# Minibinder edits against 7,8-dihydroneopterin aldolase

The target was 7,8-dihydroneopterin aldolase from Oceanospirillaceae.

Target sequence: MDTIFIQGLRFDAIIGIYPQERIKKQPMVVDIEMATDIKPAALNNDLDSSINYAAVSEAVIQFCVAAEAELLETLAENLAEYLIREFNISGLRLSIGKPIAVPEAQLVGVKIARGICF

Starting binder: MSASERGKERILQRVLKAIALPYVRDMRRYKAAGNRERFEYQKRKVEKLIAKLRNERLKREVEKAVREAL

Modelled complex:
């Protein structure tokens, strides 16, 4: 099973439950892997048979910015459900992290997998 | 408006609906639990999202869901 991926998608959003997190945007980092078969697009030069990673990236940014979510777990679950439906994705691996939340860590966050295993 | 800007606006409108519906489900849950404070929080979030909806069909869908959760 092939994948199309987006790695290190970075943007600012409201996320978290602490009072300062509700007021000020903080950096978020999203990684996505989407199960697909790349052969139809590659062999036929057919853009319509491939996942549009630019549109997925835009949707992810808009979703996270507009959601102003409290928990990463809830955001990840709702975002995955949306992406699977909106883009007809068979299987999805999604990571959402806060790069500045724990100064000693490079990143803290959640990873989930939904849909088919790959 | 450019094709790129139209595409981004279409994505935004669908995203706004997709975020709103989970908040409406939480309105139902907190109402059933008798948690007025959390119910009102969800309702306020949905109202802010509805204010950004320009697509009339999507807006009516979310508004209907809200009415049914009241």
């Amino acid at each position: 099973m092939d994948t199309i991926f987006i790695q290190g998608l970075r943007f600012d959003a409201i996320i978290g439950i602490y009072p300062q997190e509700r007021i000020k945007k903080q950096p978020m980092v999203v990684d996505i892997e989407m199960a697909t078969d790349i052969k139809p697009a590659a062999l036929n030069n057919d853009l319509d048979s491939s996942i549009n990673y630019a549109a997925v990236s835009e949707a992810v940014i808009q979703f996270c910015v507009a959601a102003e979510a409290e928990l990463l777990e809830t955001l990840a679950e709702n975002l995955a459900e949306y992406l699977i439906r909106e883009f007809n994705i068979s299987g999805l691996r999604l990571s959402i992290g806060k790069p500045i939340a724990v100064p000693e860590a490079q990143l803290v966050g959640v990873k989930i997998a939904r849909g088919i295993c790959f | 408006m450019s094709a790129s800007e139209r595409g981004k606006e279409r994505i935004l409108q669908r995203v706004l609906k997709a975020i709103a519906l989970p908040y409406v489900r939480d309105m139902r849950r907190y109402k059933a639990a008798g948690n007025r404070e959390r119910f009102e929080y969800q309702k306020r979030k949905v109202e802010k999202l509805i204010a950004k909806l320009r697509n009339e069909r999507l807006k009516r869908e979310v508004e209907k869901a809200v009415r049914e959760a009241l």

All structures and binding effects described here were predicted computationally, not measured in experiments.

## Step 1: L12R, I19V, Y23A

With L12R, I19V and Y23A in the binder's first helix, predicted affinity rose. R12 still lay against the target's Q62, though without L12's backbone hydrogen bond, and the smaller V19 kept the hydrophobic contact with target F63, A66 and A67. Removing Y23 cost a hydrogen bond to the backbone of A67, but binder K45 supplied one instead. No single edit could be credited, and all three entered the template, the best design so far.

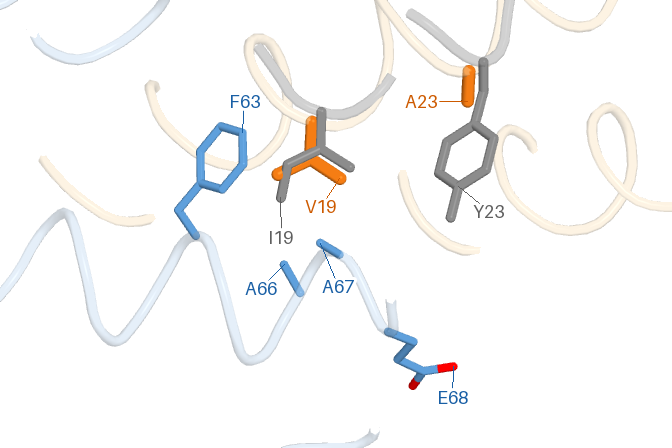
I19V and Y23A near target F63, A66, A67 and E68, with old side chains gray, new ones orange and target residues blue. Here and below, any dashes link polar atoms that lie close in one sampled model; the text goes by what most predictions agree on, which may be fewer bonds.

## Step 2: R14N, V19W, K45R

R14N, V19W and K45R were predicted to impair binding severely. The model could not place this binder reliably, so its contacts were unknown. Tryptophan may have been too large for V19's spot against target F63, A66 and A67, and asparagine could not reproduce R14's salt bridge to target E86. The template was kept.

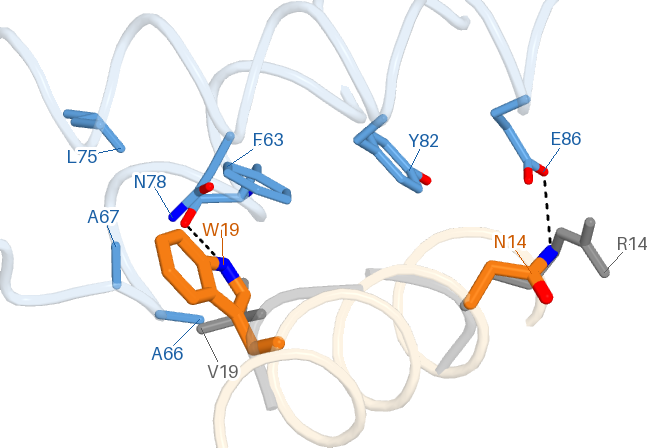
V19W and R14N with target F63, A66, A67, L75, N78, Y82 and E86.

## Step 3: R25I

R25I came out behind in the prediction and was dropped. The binder's arginine had formed a salt bridge with target E81, whereas isoleucine made no lasting contact. This acidic site probably suited a long, positive side chain.

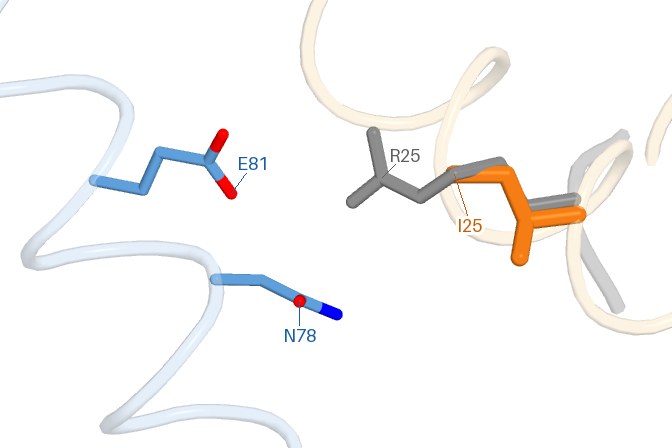
R25I beside target N78 and E81.

## Step 4: A18V

Predicted affinity fell with A18V, which was not retained. Valine met the same target aromatics as alanine, F63 and Y82, but the helix sat differently: binder I11 left target A55 and E58 for F87, and binder V15 lost target A59. The extra bulk may have nudged the helix out of its seat.

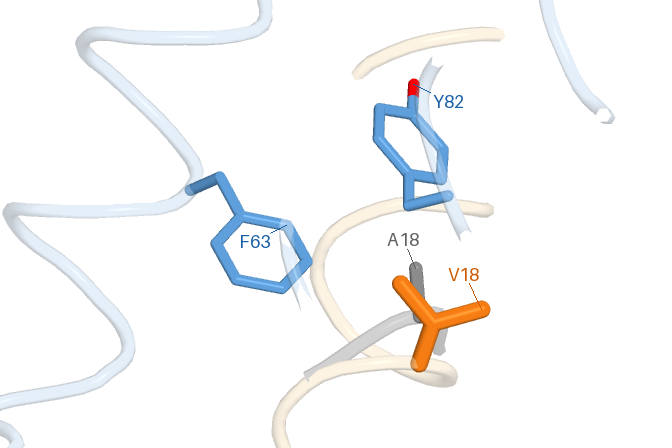
A18V against target F63 and Y82.

## Step 5: K8G, P22V, R25H

The predicted effect of K8G, P22V and R25H was negative, leaving the template unchanged. Glycine gave up most of K8's contact with target E58, while valine rested against target N78 as proline had. Histidine lost the salt bridge to target E81, a plausible contributor given step 3.

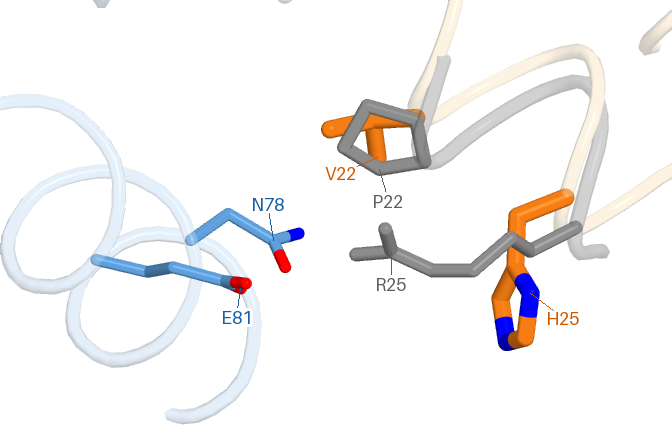
P22V and R25H near target N78 and E81.

## Step 6: P22F

P22F was predicted to improve binding and joined the template. Proline had reached only N78 on the target; phenylalanine also covered F63 and E81. Binder R25 gained a hydrogen bond to N78, though binder A18 lost touch with F63. The ring probably buried more surface, and removing a mid-helix proline may also have steadied the backbone.

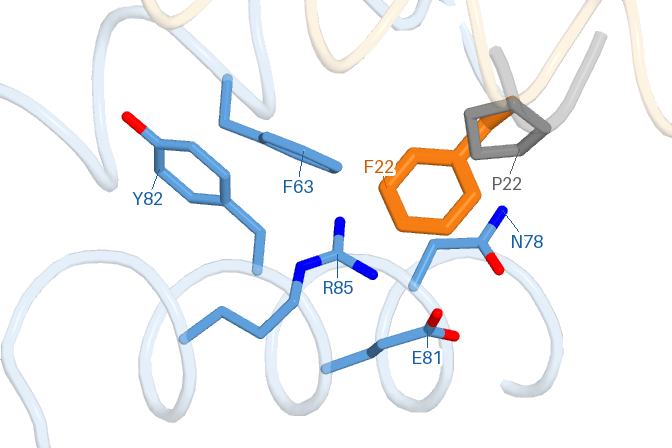
P22F among target F63, N78, E81, Y82 and R85.

## Step 7: I11T, F22R, R38K

I11T, F22R and R38K came out far behind in the prediction and were discarded. Threonine kept only E58 of I11's target partners, losing A55 and A59. The binder's new R22 formed a salt bridge with target E81 but abandoned F63, and K38, in the second helix, did not maintain the bridge to target E70. The new charge pair apparently could not offset the combined losses.

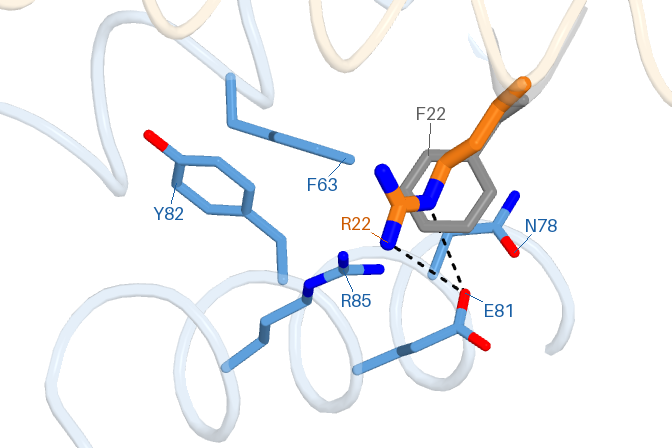
F22R among target F63, N78, E81, Y82 and R85.

## Step 8: R38A

R38A left predicted affinity about level, so the template kept arginine. The salt bridge to E70, in a target loop, disappeared, and binder Y41 hydrogen-bonded to that glutamate instead. The bridge seemed dispensable, perhaps because tyrosine could stand in.

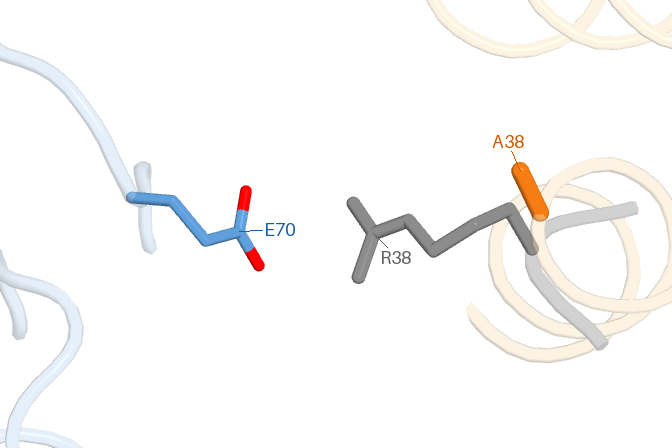
R38A near target E70.

## Step 9: F22W, Y41E, K48I

Together, F22W, Y41E and K48I made little difference to predicted binding and were not adopted. Tryptophan retained target F63 and N78 and traded E81 for A67, T74 and L75. Binder E41 lost tyrosine's hydrogen bond to the target's R22 and put a negative charge near target E70, while I48 gave up a faint contact with target E68. A gain from the larger ring could have been masked by repulsion, but this was not tested separately.

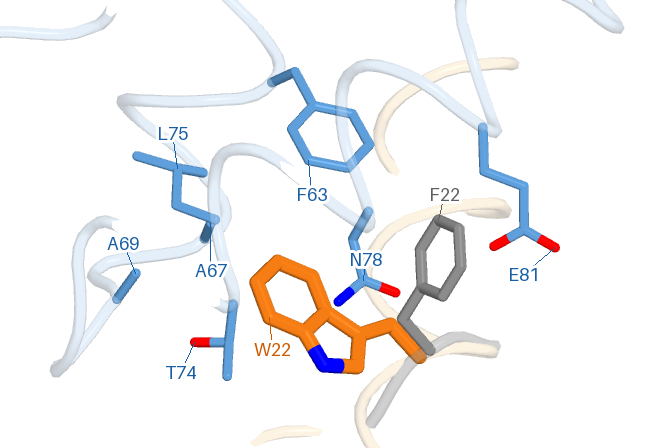
F22W with target F63, A67, A69, T74, L75, N78 and E81.

## Step 10: V15I

V15I lowered predicted affinity, and valine stayed. Both side chains contacted target A59, Q62, F63 and Y82, but with isoleucine, binder K8 lost target E58 and binder I11 lost both E58 and A55. In a snug site, one extra carbon may have been enough to lift that end of the helix.

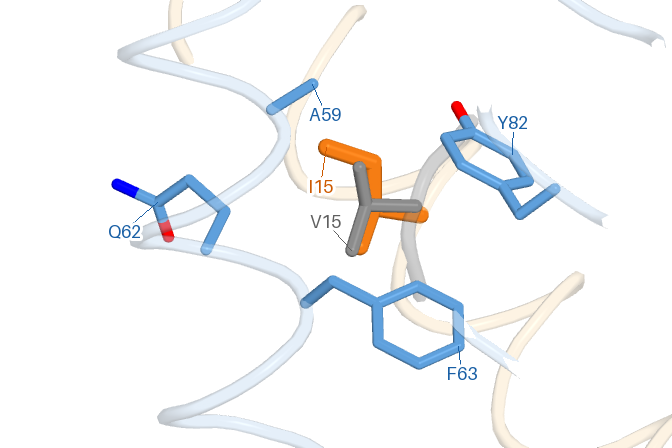
V15I among target A59, Q62, F63 and Y82.

## Step 11: R12K

The predicted effect of R12K was neutral, and the template stood. Lysine lay along target Q62 just as arginine had, suggesting that either long, basic side chain could serve.

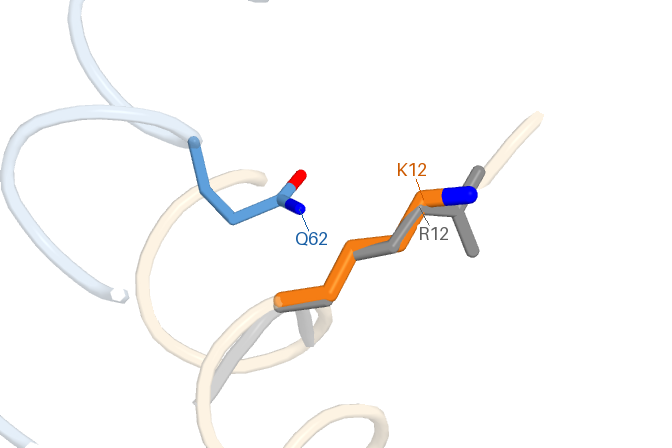
R12K beside target Q62.

## Step 12: K8R, R12K, R38Q

K8R, R12K and R38Q finished roughly even with the template in the prediction and were not carried forward. The two swaps between basic residues preserved contact with target E58 and Q62. Glutamine lost the salt bridge to target E70, and binder Y41 again took up that partner, as in step 8.

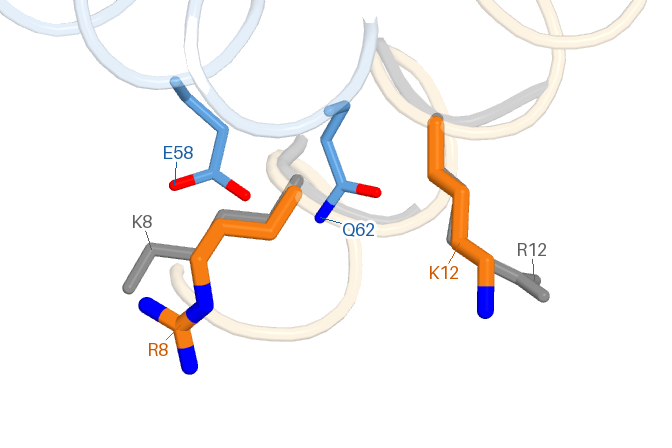
K8R and R12K beside target E58 and Q62.

## Step 13: K8Q, V15G, R38E

Predicted affinity fell sharply with K8Q, V15G and R38E, and all were dropped. Glycine only grazed target F63 and Y82, vacating the site valine had filled. Q8 lost target E58 and E38 lost target E70. The cavity and glycine's poor fit in a helix were likely causes, though removing two positive charges near an acidic surface may have added to the cost.

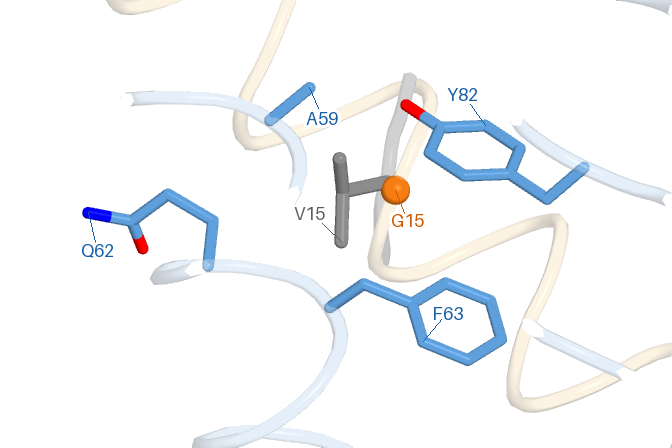
V15G with target A59, Q62, F63 and Y82.

## Step 14: F22L

F22L barely moved the prediction, so phenylalanine remained. Leucine kept target F63 and N78 while losing E81. A sizeable hydrophobic side chain reaching F63 thus seemed to matter more than aromaticity.

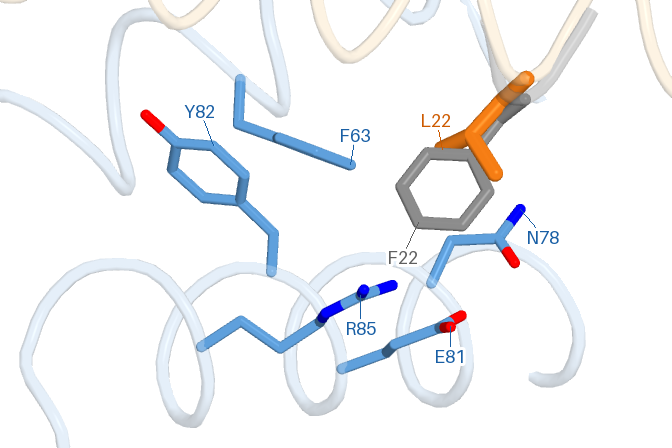
F22L among target F63, N78, E81, Y82 and R85.

## Step 15: R14I, A18S, K45E

The combination of R14I, A18S and K45E was predicted to impair binding and was set aside. Isoleucine lost the salt bridge to target E86, and serine put a polar group against target Y82. Glutamate gave up K45's hydrogen bond to the backbone of target A67 and sat near the like-charged E68. Any of these could have contributed.

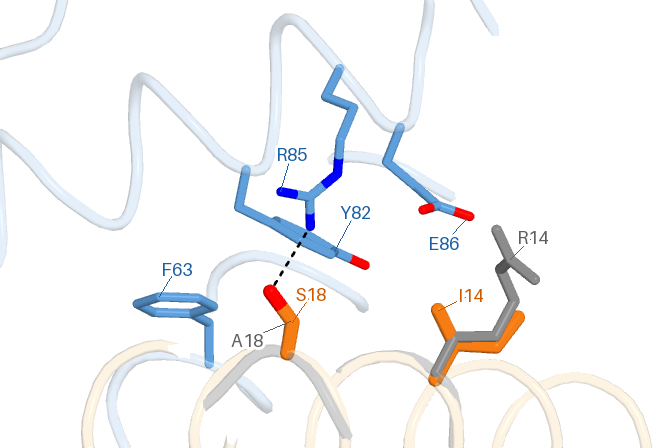
A18S and R14I near target F63, Y82, R85 and E86.

## Step 16: I11Q, R14E, L16Q

I11Q, R14E and L16Q came out behind the template in the prediction and were not kept. Q11 gained a hydrogen bond to target Q62 but lost A55 and E58. Reversing the charge at binder position 14 removed the bridge to target E86, while position 16 only brushed target A66 before and after. The first two edits were the likelier causes.

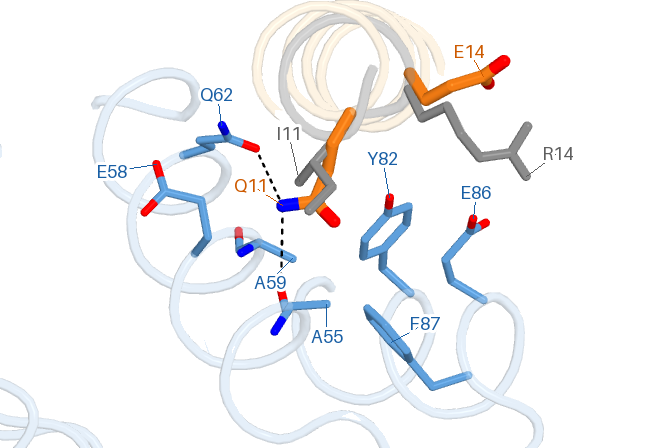
I11Q and R14E with target A55, E58, A59, Q62, Y82, E86 and F87.

## Step 17: V15I, F22L, K45Q

For V15I, F22L and K45Q, the predicted effect was negative, and the template held. I15 kept valine's partners, but binder I11 lost target A55, E58 and A59, echoing step 10. L22 still reached target F63, and Q45 lost the hydrogen bond to the backbone of target A67. Since F22L alone had been neutral, V15I was the main suspect.

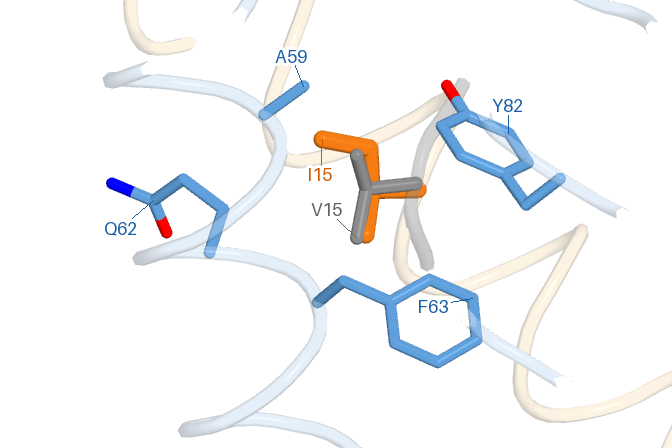
V15I with target A59, Q62, F63 and Y82.

## The final design

The best design came from step 6 and carried L12R, I19V, Y23A and P22F. It came out far ahead of the starting binder in the prediction, with a confidently modelled interface.

Final binder: MSASERGKERIRQRVLKAVALFAVRDMRRYKAAGNRERFEYQKRKVEKLIAKLRNERLKREVEKAVREAL

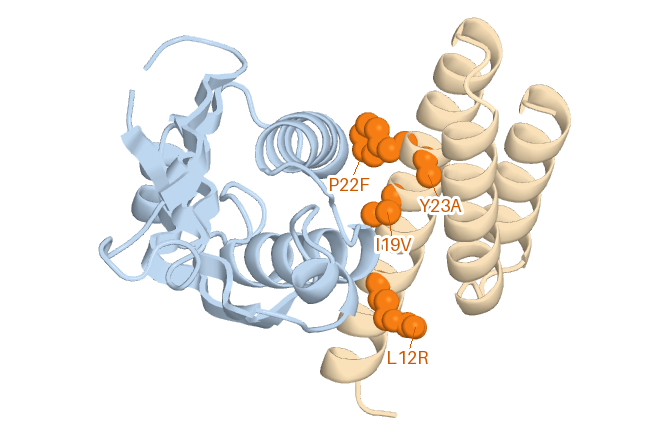
The final complex, with the target pale blue, the binder pale orange and side chains that differ from the start as orange spheres.

## What the target wants from a binder

The predictions favored a helix with a closely fitted hydrophobic face, formed by binder positions 11, 15, 18, 19 and 22, running from target A55 and A59 across F63 and Y82 to N78. Isoleucine suited position 11, and the middle called for small side chains: valine at 15 and 19, alanine at 18. Position 22 had room for more, with phenylalanine or leucine reaching F63.

Along the edges, the predictions favored positive charges facing the target's glutamates, most clearly binder R25 at E81 and probably R14 at E86. Binder K45, bonded to the backbone of target A67, may also have helped, though it was never changed alone. Positions 8 and 12 accepted lysine or arginine, and R38 was replaceable.

The predictions argued against extra bulk at binder positions 15 and 18 and against losing R25. Less certainly, because these came in combinations, they disfavored glycine at 15, tryptophan at 19, polar residues at 11 and acidic residues facing the target's glutamates.